Changing a nanobody against a glutaredoxin domain-containing protein

The target was a glutaredoxin domain-containing protein from Planctomycetota: MNPTGELLVFTQETCPKCDEAKKKLKAAGMEYKEIRVDTIEGRAEFALHISSINTTPAFYYNGAEYRKVEDVLKQRGK

The starting nanobody, numbered sequentially along its chain, was: EVQLVESGGGLVQTGGSLRLSCTASGSPIGEDFNGWYRQVPGTQYELVAGIDEDDLILYEDSVKGRFTISRDNAKNTLYLQMNSLKPEDTGMYYCAGFDIGNLPFSWGQGTQVTVSS

Predicted structure:
Amino acid sequence: MNPTGELLVFTQETCPKCDEAKKKLKAAGMEYKEIRVDTIEGRAEFALHISSINTTPAFYYNGAEYRKVEDVLKQRGK
Amino acid sequence: EVQLVESGGGLVQTGGSLRLSCTASGSPIGEDFNGWYRQVPGTQYELVAGIDEDDLILYEDSVKGRFTISRDNAKNTLYLQMNSLKPEDTGMYYCAGFDIGNLPFSWGQGTQVTVSS
Repeated sequence: MNPTGELLVFTQETCPKCDEAKKKLKAAGMEYKEIRVDTIEGRAEFALHISSINTTPAFYYNGAEYRKVEDVLKQRGK
Repeated sequence: EVQLVESGGGLVQTGGSLRLSCTASGSPIGEDFNGWYRQVPGTQYELVAGIDEDDLILYEDSVKGRFTISRDNAKNTLYLQMNSLKPEDTGMYYCAGFDIGNLPFSWGQGTQVTVSS
């Protein structure tokens, strides 16, 4: 179960958009847990959180899914 | 287009067994990830068991040794053999499948499993 306030970032091994999103999160000082969907554990976890997004990166934060890292950054903190 | 239909649920006593089936149409079982998920009353959804295209298998700790996931690609069917059932296993069980980059997630309608004391 995802703790309140933990950002999940679903990524794949060869994914330039994933790399760029991680750079933006690090630059903004936003902590996250990376979940690789090229593993069975990551695919299982993806299905628990993501219902309308079928690409990577995908973001799950505070009970909501997001396609864009910028939208997650708007939710940061308080 | 993609349809997943679960069956095999029911009422069983503690220690009993059930075999769940999930038949897919519009998308093949075994092309990416397929899994069984459940919602126990008053809880959030959780993975029960998953299997990938290479038969790598993942189980939730609480079901290891009691449940067995399998598939029959010729019948396009996913199975969950549930043995040594406990009241804590009571819940709605869902078959799920997806193929990242190609298909949206698909969950079945669920099948109820009720384990009496």

None of these binders was made or tested, so every structure and every effect on binding is a prediction.

1. The predicted effect of E53Y+L58S on binding, judged against the starting design as template, was a large reduction. In the binder's CDR2, E53 had formed a salt bridge with target R43, and L58 had rested against target I40 and E41. The variant could not be placed reliably on the target. It gave up both a charge and a nonpolar surface, and either loss could have been responsible.

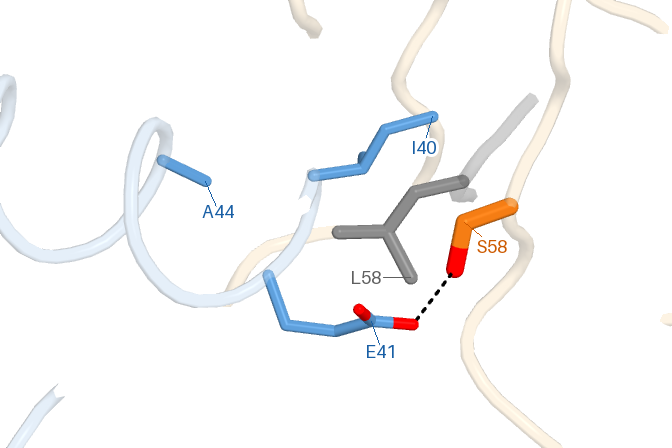
L58S is shown beside target I40, E41 and A44, with the old side chain gray, the new one orange and target residues blue. Throughout, dashed lines are the polar contacts of just the one model drawn; the description keeps to bonds found in a majority of the models.

2. Next came D32N in CDR1, and predicted binding held about level. D32 had also made a salt bridge with target R43, whereas the uncharged asparagine kept no consistent contact. That bridge seemed dispensable, perhaps because binder D52 and E53 already served the same arginine. The template stayed as it was.

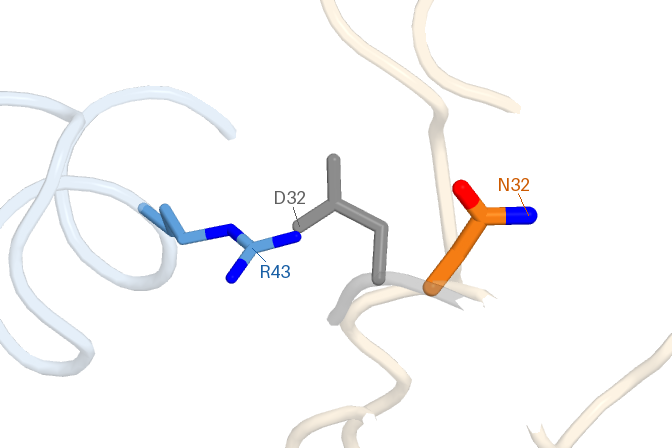
D32N is shown with target R43.

3. Given F98L in CDR3, predicted binding rose. The phenylalanine had lain against target R43, F46 and A47, and the leucine kept R43 and F46. Further along the loop, binder L103 gained a backbone hydrogen bond to target N54. A smaller side chain that was still hydrophobic may have let the loop settle more comfortably. This variant became the template.

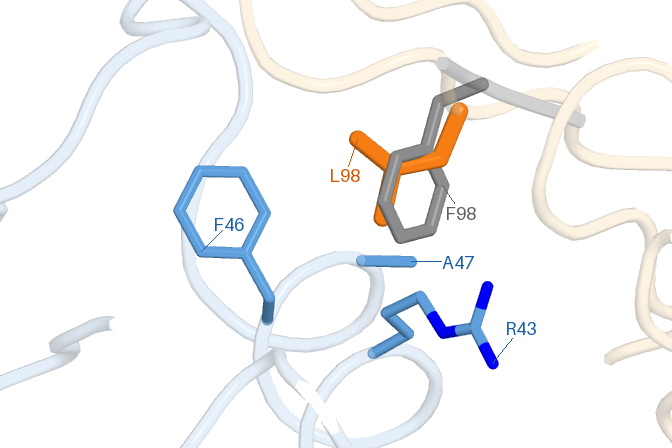
F98L is shown with target R43, F46 and A47.

4. The D52E+L56I variant was expected to bind far less tightly than the template. In CDR2, D52 had paired with target R43 and L56 had leaned on target I40, but now no dependable binding pose emerged. Both changes look conservative, yet glutamate carries its charge farther out and isoleucine branches closer to the backbone. Geometry may have mattered here as much as chemical class.

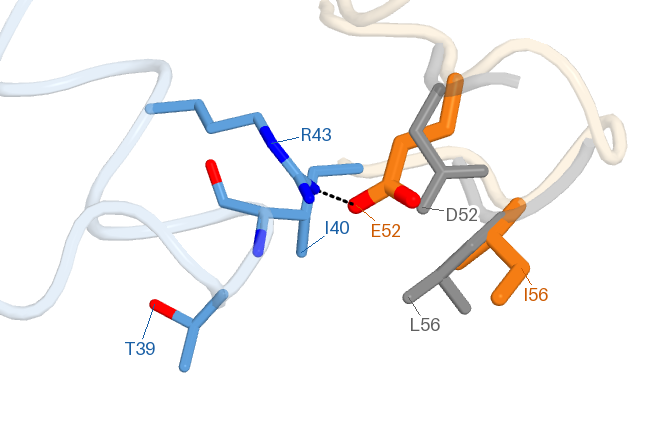
D52E+L56I is shown with target T39, I40 and R43.

5. For I51Y+L56T, the prediction was much weaker binding. Binder I51, also in CDR2, had only grazed target I40, while L56 had sat against it. The modelled complex became too uncertain to read. Threonine offers I40 less nonpolar surface, and a bulky tyrosine could have distorted the loop, but the two effects could not be separated.

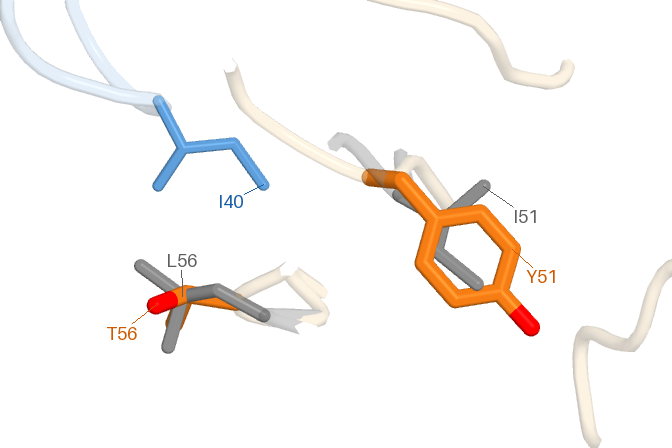
I51Y+L56T, laid onto the template's pose, is shown with target I40.

6. Set against the template, L98V+P104F in CDR3 was computed to bind worse. Valine touched target F46 and A47, where leucine had touched R43 and F46. P104 had brushed target N54, and the phenylalanine found no lasting contact. Binder G101 also lost its backbone hydrogen bond with N54. Shortening residue 98 or removing the rigid proline might have shifted the loop.

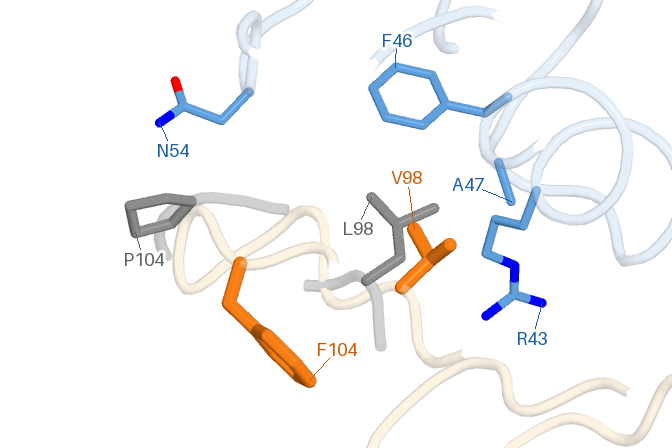
L98V+P104F is shown with target R43, F46, A47 and N54.

7. The effect of D52Y on predicted binding was a steep reduction. Tyrosine could not replace the aspartate's salt bridge with target R43, and the variant had no well-defined position on the target. Together with variant 4, this suggested that the site suited a short acidic side chain, although lost charge and added bulk were confounded here.

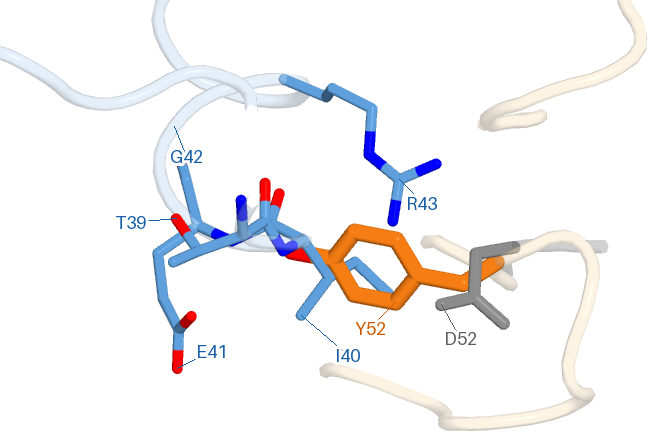
D52Y, laid onto the template's pose, is shown with target T39, I40, E41, G42 and R43.

8. With L58R, modelled binding worsened sharply. Leucine had covered target I40 and E41, and one might imagine an arginine pairing with that glutamate. No trustworthy pose supported the idea. The position seemed to need nonpolar packing more than a complementary charge.

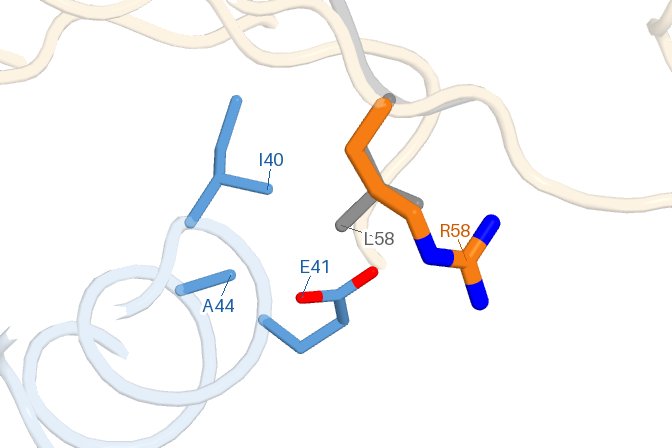
L58R is shown with target I40, E41 and A44.

9. Binding, given L56Y+L98D, was predicted to drop a long way. L56 had contacted target I40, L98 had contacted target R43 and F46, and the variant lacked a convincing docked arrangement. An aspartate beside the F46 ring would probably be costly to strip of water, even with R43 nearby. The larger tyrosine at 56 could also have been at fault.

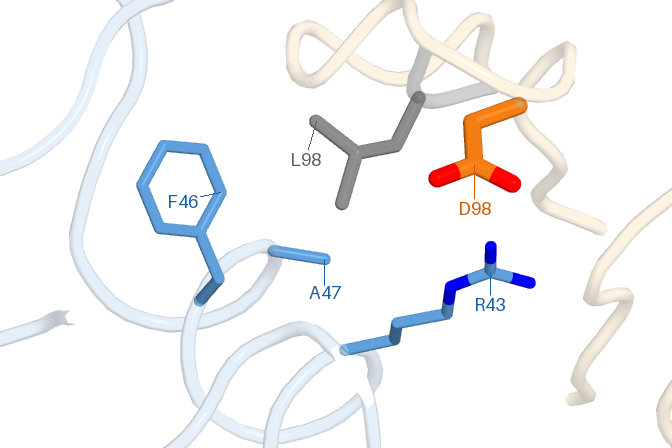
L98D is shown with target R43, F46 and A47.

10. The L56W+L103V variant was expected to bind much more weakly than the template. L56 had met target I40, and L103 in CDR3 had hydrogen-bonded through its backbone to target N54. No reliable complex remained to inspect. Tryptophan may have crowded I40, or the β-branched valine may have altered the CDR3 backbone.

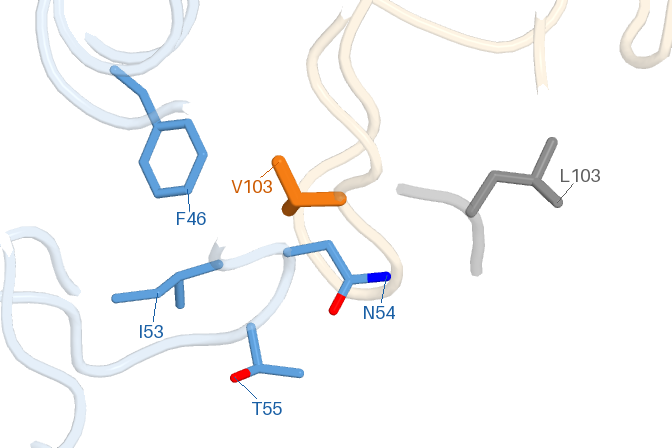
L103V, laid onto the template's pose, is shown with target F46, I53, N54 and T55.

11. For L58I+N102T, the call was reduced binding in the model. Isoleucine lay against target I40 and E41, just as leucine had, and residue 102 in CDR3 only skimmed target N54 both before and after. These contacts did not explain the loss.

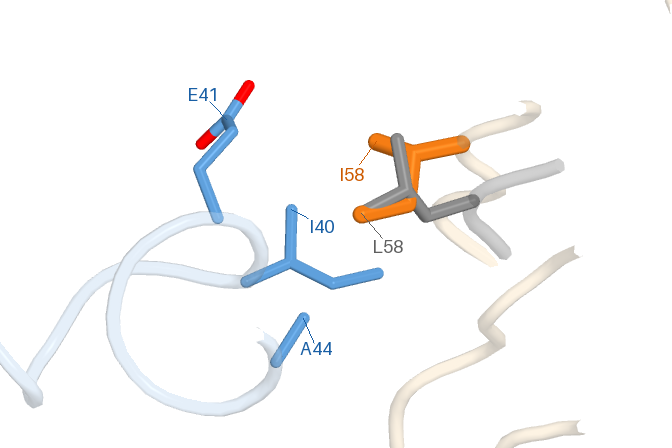
L58I is shown with target I40, E41 and A44.

12. Compared with the template, L58Y came out far worse in predicted binding. With an aromatic ring replacing the leucine that had faced target I40 and E41, the binder's placement became uncertain. Taken with L58R, this suggested a site with little room for larger or more polar side chains.

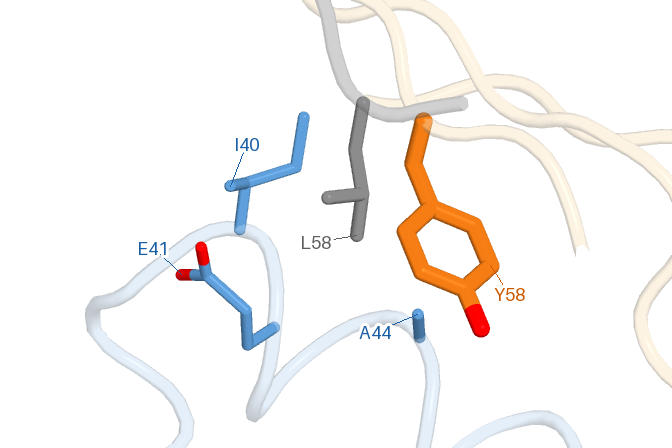
L58Y is shown with target I40, E41 and A44.

13. The computed effect of G50S+I100F on binding was a large reduction. G50 in CDR2 had been just within reach of target I40, and I100 in CDR3 had nestled against target V37 and F46. The variant yielded no credible pose. Both changes added volume, so crowding at either site was a plausible cause.

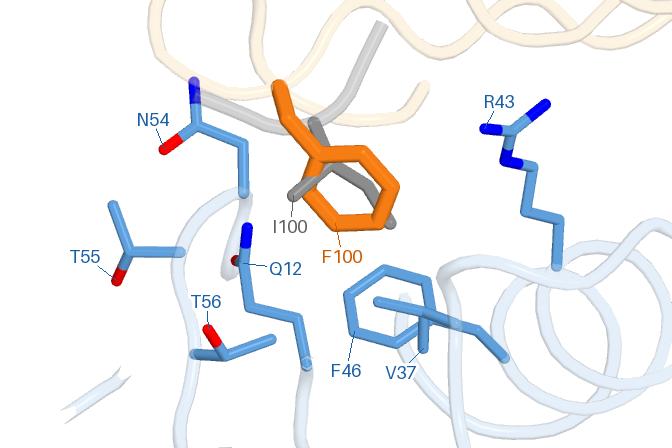
I100F is shown with target Q12, V37, R43, F46, N54, T55 and T56.

14. With D32N+F105V, predicted binding improved. N32 traded the salt bridge with target R43 for a glancing contact. In CDR3, F105 had rested on target A47 and S51, while the valine sat against F46 and A47. Binder N102 gained a backbone hydrogen bond to target N54 as L103 lost its own, and binder P104 came to lie on target S52. Since D32N alone had been neutral on the starting design, the compact valine was the likelier contributor, though it was never tried by itself. Both changes entered the template.

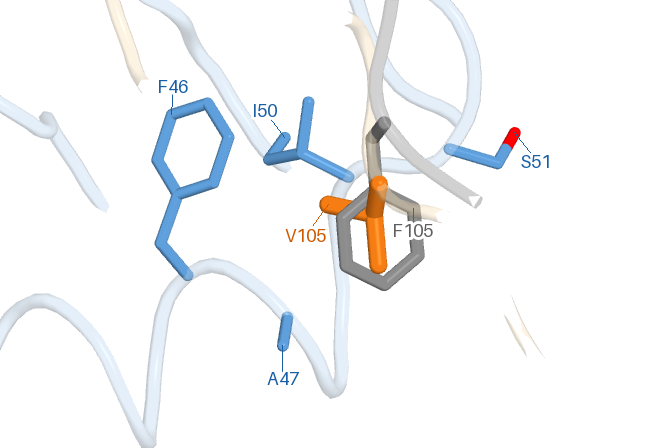
F105V is shown with target F46, A47, I50 and S51.

15. Given F33D in CDR1, binding was predicted to fall steeply. The ring had spanned target I40, R43 and A44, and with aspartate there the complex could not be modelled with confidence. A possible charge pair with R43 was apparently no substitute for that broad nonpolar contact.

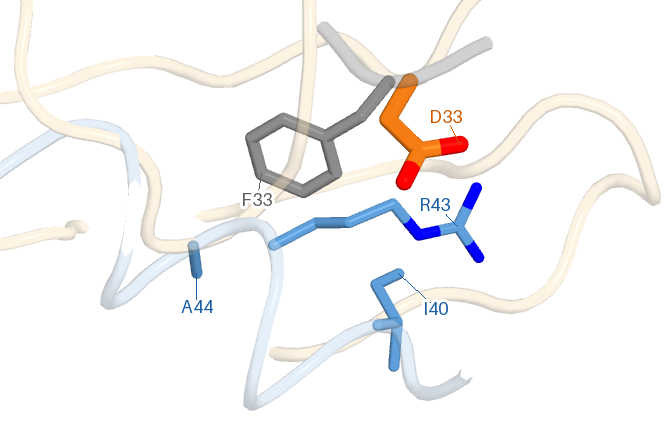
F33D, laid onto the template's pose, is shown with target I40, R43 and A44.

16. The L103S+V105L variant was expected to bind less tightly than the template. Residue 103 made only marginal contact with target N54 as either leucine or serine. L105 exchanged valine's contacts with target F46 and A47 for A47 and S51, the ones phenylalanine had made, and binder N102 lost its backbone hydrogen bond to N54. This fitted a preference for a compact residue at 105, although the serine may have contributed.

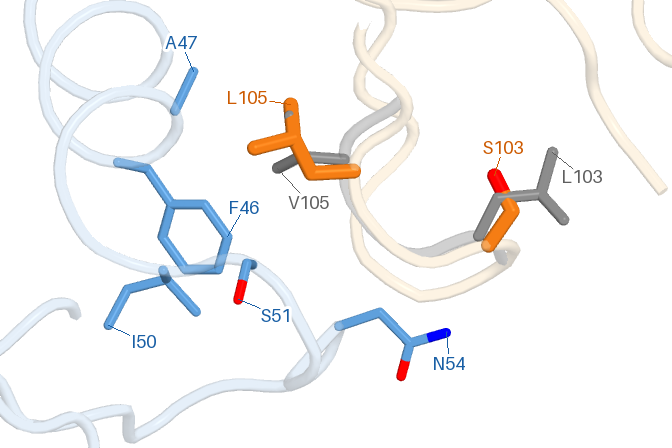
L103S+V105L is shown with target F46, A47, I50, S51 and N54.

The best design overall was variant 14, which carried D32N+F98L+F105V. It was predicted to bind far better than the starting design, with moderate confidence in the modelled interface. Its sequence was: EVQLVESGGGLVQTGGSLRLSCTASGSPIGENFNGWYRQVPGTQYELVAGIDEDDLILYEDSVKGRFTISRDNAKNTLYLQMNSLKPEDTGMYYCAGLDIGNLPVSWGQGTQVTVSS

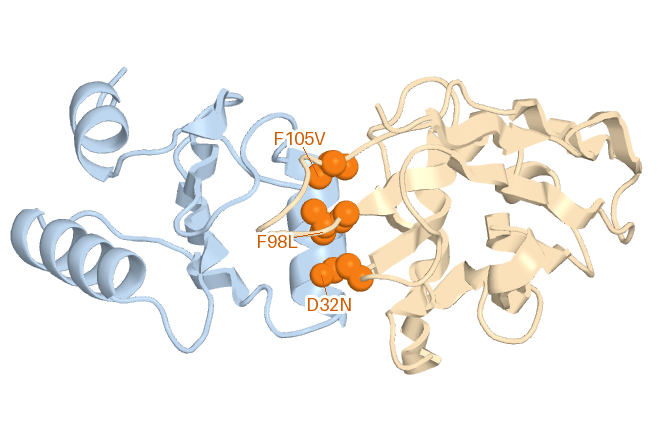
The whole final complex is shown with the target pale blue, the binder pale orange and the side chains that differ from the start as orange spheres.

So what did this target want? The predictions favored nonpolar cover for its helical stretch from I40 to L48. Binder F33 lay across target I40, R43 and A44, binder L56 met I40, and binder L58 met I40 and E41. From the framework, which was never varied, L47 touched target A44, while Y37 hydrogen-bonded to the backbone of A44 and lay against target A47 and L48. Target R43 was paired with the binder's acidic D52 and E53, and the charge at binder position 32 appeared optional. The evidence for keeping E53 and L56 came only from combined changes.

In CDR3, the predictions favored aliphatic side chains of modest size around target F46: leucine at 98, isoleucine at 100 and valine at 105. These went with backbone hydrogen bonds from binder G101 and N102 to target N54, and with binder P104 resting on target S52. Smaller was not always better, since the variant with valine at 98 lost ground. The changes to avoid, on these predictions, were extra bulk in CDR2, loss of the short acid at 52, and charges in place of hydrophobic contacts, even where an opposite charge on the target lay close by.